Q: The target is an Lrp/AsnC ligand binding domain-containing protein from a DPANN group archaeon: MALKAMIIAYVLIIAKSGTEKSVVSELKHYKEIVDAEILYGEYDILAKIKVKEIADLNEFLLSKVRRVDGVEKTSTLISAA

The starting binder is an antibody Fv: VH: EVKLHQSGAELVNPGASVKISCKAPGYPFIGHRTEWVKQRPGHGLEWIGEIAPMKRTANYNEKFKDKATFTADTSSNTAYMQLSSLTSDDSAVYYCAKSPFLYWGQGTTVTVSS VL: DIELTQSPSSMYASLGERVTITCKASQDISEYLNWFQQKPGKSPKTLIYHSDSLNDGVPSRFSGSGSGQDYSLIISSLEFEDMGIYYCLQLYSLPYTFGGGTKLELK

Computed backbone of the complex, before any changes:
Amino acid sequence: MALKAMIIAYVLIIAKSGTEKSVVSELKHYKEIVDAEILYGEYDILAKIKVKEIADLNEFLLSKVRRVDGVEKTSTLISAA
Amino acid sequence: EVKLHQSGAELVNPGASVKISCKAPGYPFIGHRTEWVKQRPGHGLEWIGEIAPMKRTANYNEKFKDKATFTADTSSNTAYMQLSSLTSDDSAVYYCAKSPFLYWGQGTTVTVSS
Amino acid sequence: DIELTQSPSSMYASLGERVTITCKASQDISEYLNWFQQKPGKSPKTLIYHSDSLNDGVPSRFSGSGSGQDYSLIISSLEFEDMGIYYCLQLYSLPYTFGGGTKLELK
């Protein structure tokens, strides 16, 4: 029995001021979110995402992450290794 | 245990409107979407829609798009659903929940007189 | 719209029994499925989210499993307080939809 390799991505999030904790709270209810943490700097939140296929990543970002109230902008980095 | 607090029961005449409130504590629910659900005996549970006040967007189930209107007051962490042109079919218990449906309100019973 | 079909629609079970309730979706919903309990006259209480994650404050006798179209809620050892109606809810796509419910009664 063979297991397919998972896709790892990192999403940098700009959140509306004052919503950072609530955004992290909601994101952490998704299994695709391995971890999410608040940052100092240009971006407010870093989320690590694990999915089965690239198509799943796009669907998760569009239908779940970007629908979290407070999320203003996302920037996605897909792990090469 | 975190609970959402909904406004009290309503007994209303046909053709009237009613506005139901759903208040959440501040943390962690600042910015969470508020979901609205209708429950009637014999018709099960139906998703009415949701509001995301920070994004200033709402999504309505097609069945309710001409019946329900969502608003919110972010300063008080309160969401509202207005039901218009009430008929006996609108008699139900209405629930709010916070996305992704982990916490529910206590429900608001609306009774439309015949 | 995604249809959720629960089985059984009602059942009787004895204290201490293992209970399994199923929910079948009309399409793959990628584990975006919650289970909640509702007792007569009471608000819903979410037990399981995202197919198998236990909600805060829910006893560990509750568990969930499943993927694709087929999902299960399991109560490992039934207690008196577990009587009520159990529903599944899909959160994969709008409009969100609910199963028809499973009424669980003491034998």

Where do they meet?

A: The heavy chain (HC) covers the target's helical stretch around Ser22, Glu26 and His29, along with Arg67 and the loop at Asp69. The light chain (LC) meets target His29 through Glu32, Lys64 and Arg67. All structures and binding effects here are predictions, not measurements.

Numbering is sequential along each chain and follows no antibody scheme. Binder residues carry HC or LC. Each mutant is built on and compared with the reference, the best design so far.

Q: HC Pro53 grazes target Asp69, and the backbone of LC Tyr92 hydrogen-bonds to target Lys64. What do HC p.Pro53Tyr and LC p.Tyr92Leu together do to binding?

A: Predicted binding becomes far weaker, and no reliable bound structure emerges. Added bulk in CDR-H2 or the missing ring in CDR-L3 could be responsible, but the two cannot be separated.

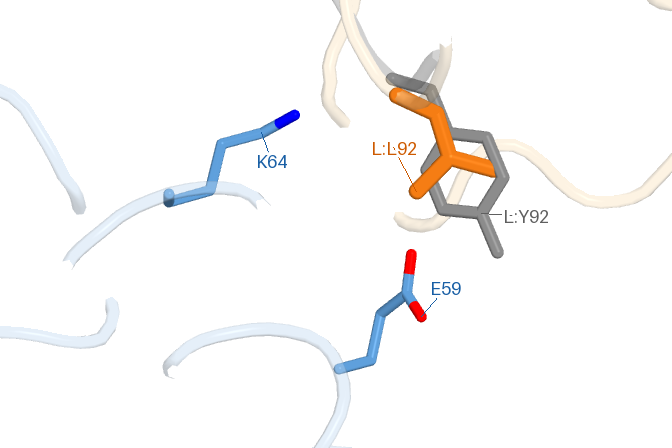
LC p.Tyr92Leu near target Glu59 and Lys64, with the old side chain gray, the new one orange and target residues blue. Throughout, dashed lines are the polar contacts of just the one model drawn; some don't hold up in repeat predictions, and the text doesn't count them.

Q: HC Ser99, in CDR-H3, hydrogen-bonds to target Glu26. Is HC p.Ser99Gly an improvement or a regression?

A: A large predicted regression, with no dependable placement of the antibody. Removing the side chain may leave a gap and make the loop too flexible.

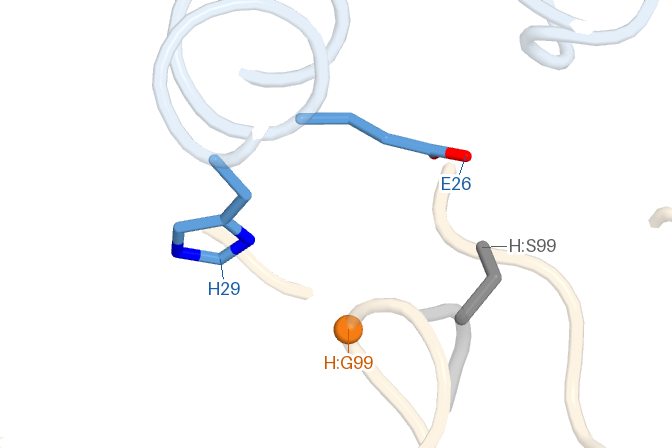
HC p.Ser99Gly near target Glu26 and His29.

Q: LC Ser30, in CDR-L1, has no consistent target contact. Does LC p.Ser30Lys reduce affinity?

A: No, predicted affinity increases. The lysine forms salt bridges with target Asp56 and Glu59, while LC Tyr92 gains packing and a hydrogen bond with that glutamate. A long, positive side chain apparently reaches an acidic patch that serine cannot. This mutant becomes the reference.

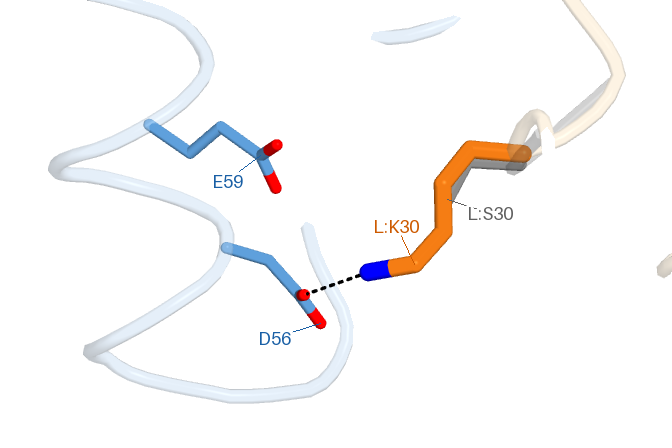
LC p.Ser30Lys near target Asp56 and Glu59.

Q: LC Tyr92 now engages target Glu59 as well as Lys64. Does LC p.Tyr92Phe enhance affinity?

A: No, computed affinity is diminished. Phenylalanine keeps the packing on target Glu59 and the backbone bond to Lys64, but loses the hydrogen bond to Glu59. Since only the hydroxyl is removed, that bond probably matters.

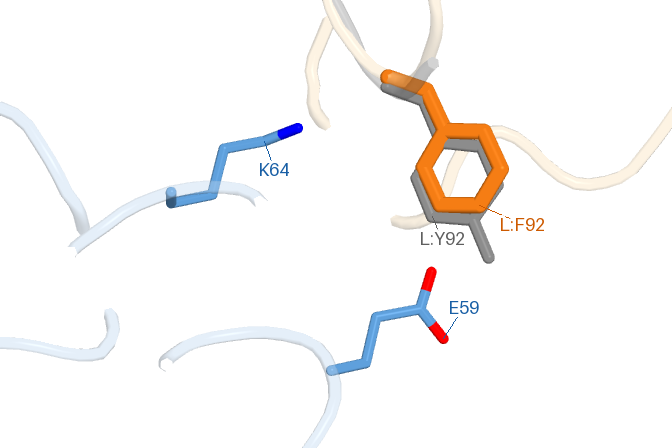
LC p.Tyr92Phe near target Glu59 and Lys64.

Q: HC Lys55, in CDR-H2, hydrogen-bonds to the backbone of target Arg66 and Val71, rests against Arg67, and bonds to Asp69 through its own backbone. What follows from HC p.Lys55Ser with LC p.Tyr92Pro, which replaces the partner of target Glu59 and Lys64?

A: Modelled binding becomes much weaker, without a trustworthy pose. Serine is probably too short to replace lysine's bonds, while proline removes the tyrosine ring and constrains the backbone. Either could account for the loss.

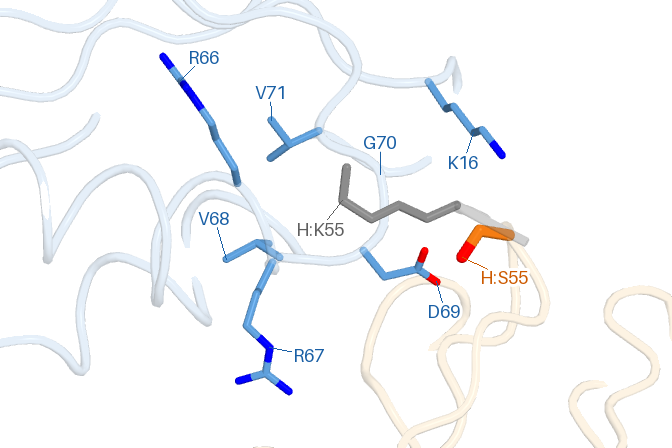
HC p.Lys55Ser near target Lys16 and Arg66 through Val71.

Q: HC Arg33, in CDR-H1, forms a salt bridge with target Glu26. Despite their like charges, it also touches target Arg67 and bonds to its backbone. Is HC p.Arg33Phe, paired with LC p.Tyr92Phe beside target Glu59, an improvement or a regression?

A: A large regression in predicted binding. HC Phe33 keeps only the packing against target Arg67, and target Glu59 loses its hydrogen bond from LC position 92 and its salt bridge with LC Lys30. The LC change alone costs less, so losing arginine's polar contacts likely adds to the damage.

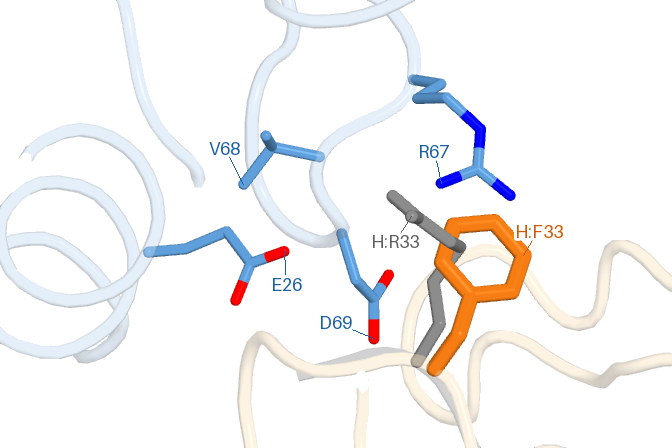
HC p.Arg33Phe near target Glu26, Arg67, Val68 and Asp69.

Q: HC Ala58, in CDR-H2, makes no lasting target contact, and HC Pro100, in CDR-H3, lies against target His29. Do HC p.Ala58Thr and HC p.Pro100Leu reduce affinity?

A: No, predicted affinity seems steady, and the reference stays. The threonine finds no partner, and the leucine rests on target Tyr30. HC His32 gains hydrogen bonds to target Ser22 and Ser25, but losses include the salt bridge from HC Arg33 to target Glu26. These shifts may cancel out.

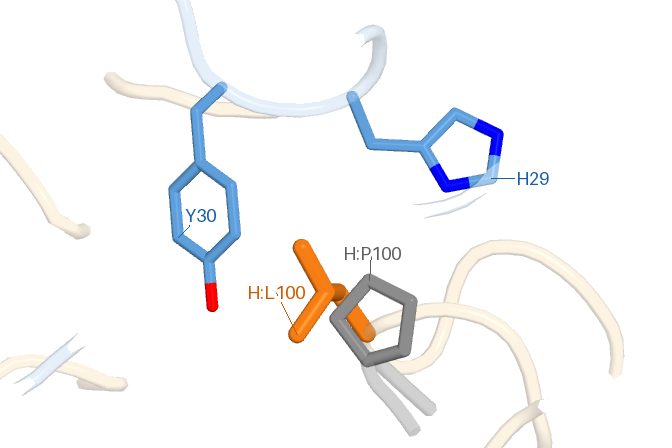
HC p.Pro100Leu near target His29 and Tyr30.

Q: LC Leu94, in CDR-L3, only brushes target Arg67. Does LC p.Leu94Glu enhance affinity?

A: No, expected affinity is diminished, even though the glutamate forms a salt bridge with target Arg67. Elsewhere, HC His32 and HC Ser99 lose contacts with target Glu26, and HC Tyr27 leaves target Lys21. The new charge pair may come at the cost of the heavy chain's fit.

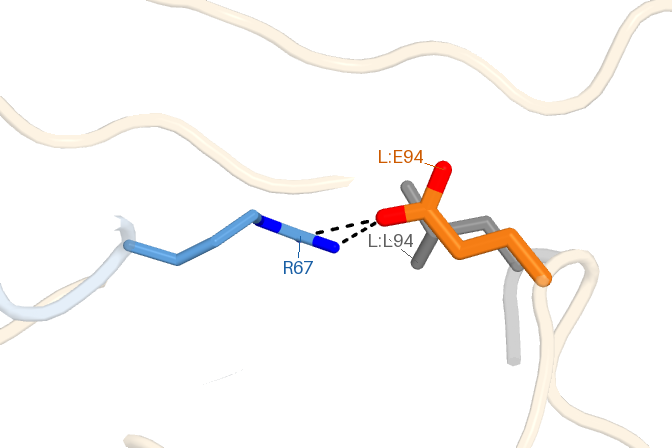
LC p.Leu94Glu near target Arg67.

Q: LC Ser51, in CDR-L2, hardly reaches target Lys31. What consequence does LC p.Ser51Thr have?

A: Essentially none for predicted binding, so it is not kept. Threonine makes no stable contact. The salt bridge from LC Glu31 to target Lys31 and the hydrogen bond from LC His50 to target Glu32 disappear, suggesting that they are dispensable here.

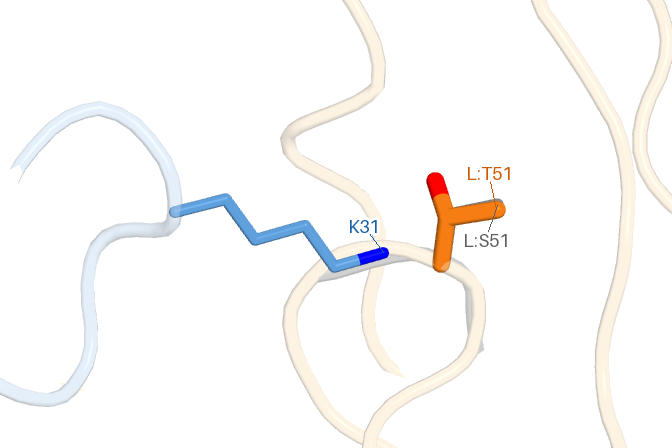
LC p.Ser51Thr near target Lys31.

Q: HC Tyr27, in CDR-H1, leans on target Lys21. Is HC p.Tyr27Ser an improvement or a regression?

A: Neither; it is predicted to bind on par with the reference, which stays. Serine gives up that contact, HC His32 gains contacts with target Ser25, and HC Arg33 and HC Lys55 lose some of theirs. The ring seems to add little that rearrangement cannot replace.

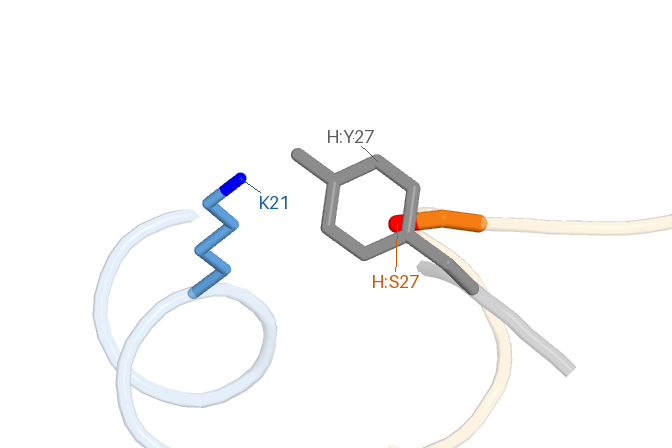
HC p.Tyr27Ser near target Lys21.

Q: HC Gly31, in CDR-H1, makes backbone hydrogen bonds with target Ser22 and Asp69, and HC Pro100 touches target His29. Do HC p.Gly31Ala and HC p.Pro100Leu reduce affinity?

A: No, computed affinity rises, and both changes enter the reference. Alanine fits against target Thr19 and Asp69 and keeps the bond to Ser22, while leucine meets target Tyr30. HC Pro28 and HC His32 gain bonds to target Ser22, though HC Arg33 loses its salt bridge. The earlier pair containing this leucine is neutral, which hints that alanine's methyl group helps, but neither change is tested alone.

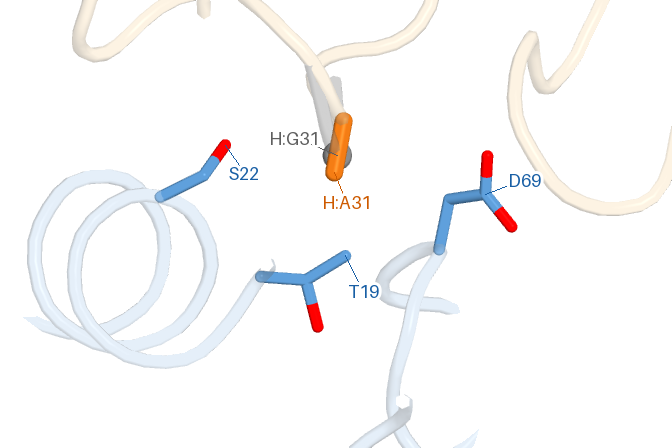
HC p.Gly31Ala near target Thr19, Ser22 and Asp69.

Q: LC Tyr32, in CDR-L1, sits against target Tyr30 and Lys64 and hydrogen-bonds to target Glu32. Does LC p.Tyr32Asp enhance affinity?

A: No, predicted affinity is greatly diminished, and the bound arrangement is uncertain. Aspartate removes the aromatic surface and would probably put a negative charge beside target Glu32.

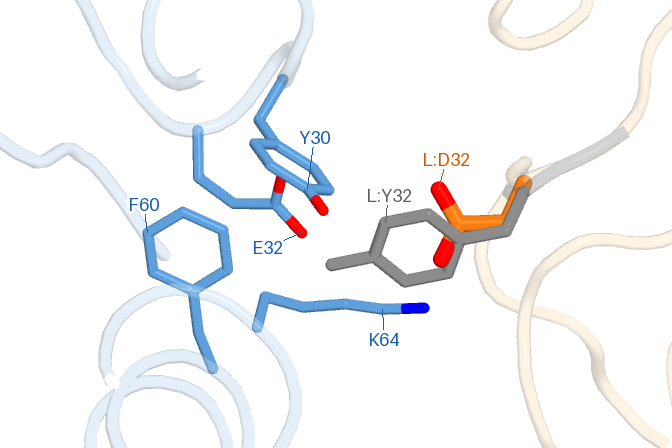
LC p.Tyr32Asp near target Tyr30, Glu32, Phe60 and Lys64.

Q: What happens to binding when that same tyrosine is replaced through LC p.Tyr32Trp?

A: Modelled binding becomes far weaker. Tryptophan hydrogen-bonds to target Glu32 and lies against Glu32, Phe60 and Lys64, but lacks the contact with target Tyr30. LC Tyr49 also loses target His29. The site seems to need tyrosine's particular size and shape.

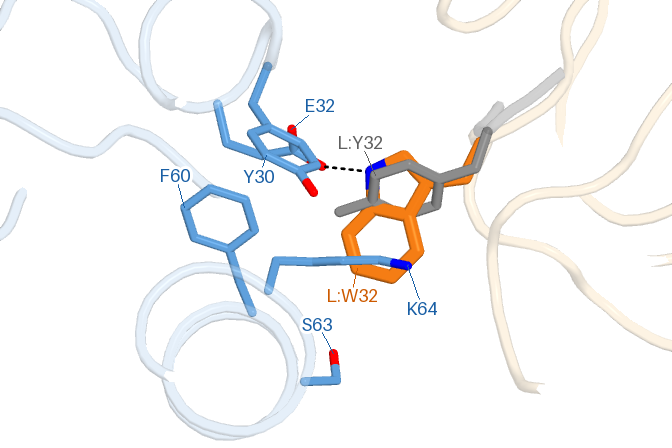
LC p.Tyr32Trp near target Tyr30, Glu32, Phe60, Ser63 and Lys64.

Q: HC Ala31 contacts target Thr19, Ser22 and Asp69, while HC Phe101, in CDR-H3, has no regular target partner. Is HC p.Ala31Gly with HC p.Phe101Arg an improvement or a regression?

A: A predicted regression. Glycine only skims target Asp69, arginine finds no partner, and hydrogen bonds to target Ser22 are lost. This fits a useful role for alanine, although the arginine might also disturb its own loop.

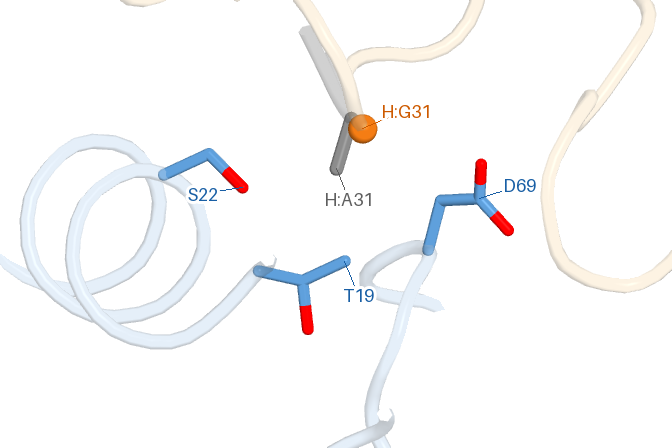
HC p.Ala31Gly near target Thr19, Ser22 and Asp69.

Q: HC Met54, in CDR-H2, lies against target Lys16, Thr19 and Asp69, with a backbone bond to that aspartate. Does HC p.Met54Gln reduce affinity?

A: No, affinity is predicted to increase, making this the reference. Glutamine preserves those contacts and adds a hydrogen bond to target Lys16, while HC Leu100 gains packing on target Glu26. An amide of similar length likely suits this polar patch better than methionine does.

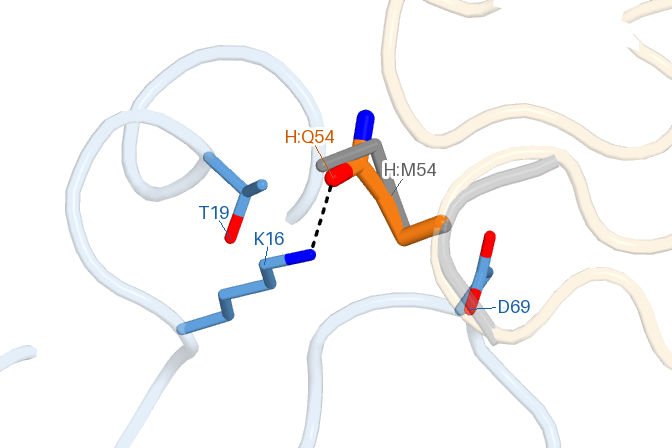
HC p.Met54Gln near target Lys16, Thr19 and Asp69.

Q: HC Pro53 now rests on target Asp69, and HC Ser99 only grazes target Glu26 and His29. Do HC p.Pro53Ala and HC p.Ser99Leu enhance affinity?

A: Yes, computed affinity is enhanced, and both are carried forward. Alanine's backbone hydrogen-bonds to target Asp69, leucine packs against target Glu26 and His29, and HC Arg33 regains its salt bridge. Replacing proline frees a backbone NH, and leucine may fill spare room, but their separate contributions are unknown.

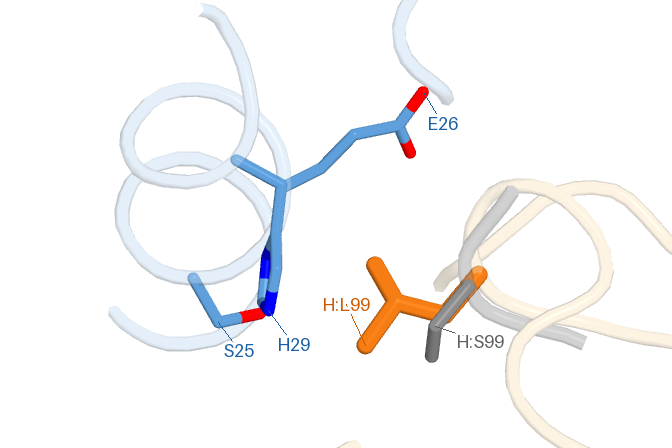
HC p.Ser99Leu near target Ser25, Glu26 and His29.

Q: HC Leu100 touches target Glu26 and Tyr30, and the framework residue LC Tyr49 touches target His29. What consequence do HC p.Leu100Phe and LC p.Tyr49Arg have?

A: Predicted binding becomes weaker. Phenylalanine adds contact with target His29, but arginine scarcely reaches that histidine, and HC Leu102 loses it. The larger ring may displace its neighbours, or the lost tyrosine packing may matter.

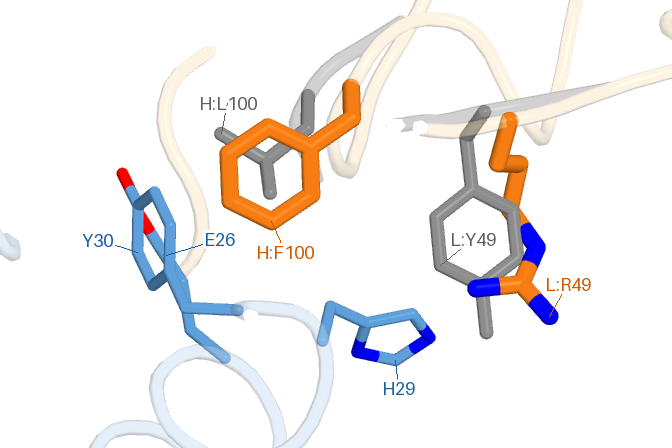
HC p.Leu100Phe and LC p.Tyr49Arg near target Glu26, His29 and Tyr30.

Q: LC Leu91, in CDR-L3, bonds through its backbone to target Lys64. Is LC p.Leu91Lys, combined with HC p.Leu100Phe beside target Glu26 and Tyr30, an improvement or a regression?

A: A regression in modelled binding. Phenylalanine again adds target His29. Lysine keeps the backbone bond but brings positive charge near target Arg67, and HC Arg33 loses its salt bridge. Repulsion and crowding are both plausible, and neither is isolated.

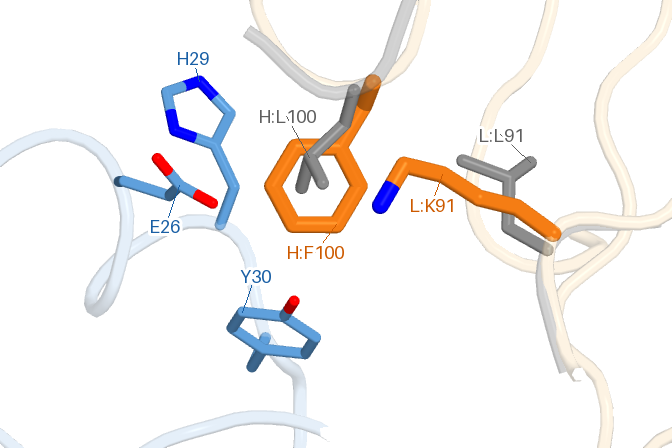
HC p.Leu100Phe and LC p.Leu91Lys, shown with target Glu26, His29 and Tyr30.

Q: Which design is best overall?

A: The one carrying LC p.Ser30Lys with HC p.Gly31Ala, p.Pro53Ala, p.Met54Gln, p.Ser99Leu and p.Pro100Leu. It is predicted to bind far better than the start, with a confidently modelled interface. Its sequence is: VH: EVKLHQSGAELVNPGASVKISCKAPGYPFIAHRTEWVKQRPGHGLEWIGEIAAQKRTANYNEKFKDKATFTADTSSNTAYMQLSSLTSDDSAVYYCAKLLFLYWGQGTTVTVSS VL: DIELTQSPSSMYASLGERVTITCKASQDIKEYLNWFQQKPGKSPKTLIYHSDSLNDGVPSRFSGSGSGQDYSLIISSLEFEDMGIYYCLQLYSLPYTFGGGTKLELK

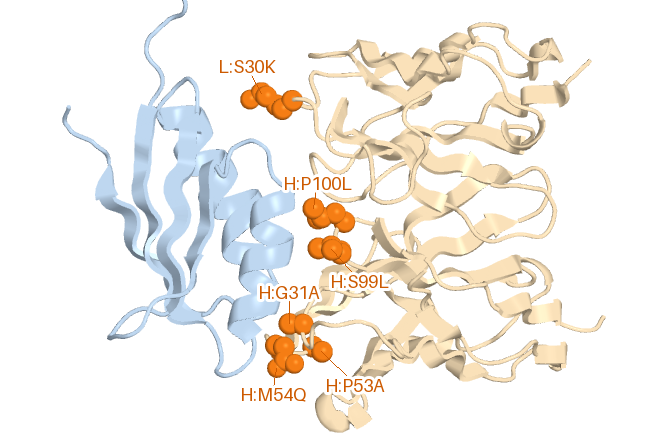
The whole final complex, with the target pale blue, the binder pale orange and side chains that differ from the start as orange spheres.

Q: What does this target want from a binder?

A: On the light chain, the predictions favor a long, positive side chain at LC 30 for target Asp56 and Glu59. They also favor tyrosines that both pack and hydrogen-bond: LC 32 among target Tyr30, Glu32 and Lys64, and LC 92 against target Glu59.

On the heavy chain, they favor glutamine at HC 54 for target Lys16. With evidence only from combined changes, they also favor small alanines at HC 31 and HC 53 beside target Asp69, leucines at HC 99 and HC 100 over target Glu26, His29 and Tyr30, and keeping HC Arg33 and HC Lys55 to reach the target backbone around Arg67.

They disfavor glycine at HC 99, aspartate or tryptophan at LC 32, glutamate at LC 94 and removal of the LC Tyr92 hydroxyl. Phenylalanine at HC 100 is doubtful, since both pairs containing it fare worse. Overall, the predictions favor added contacts that suit the surrounding fit, as even a new salt bridge can accompany a net loss.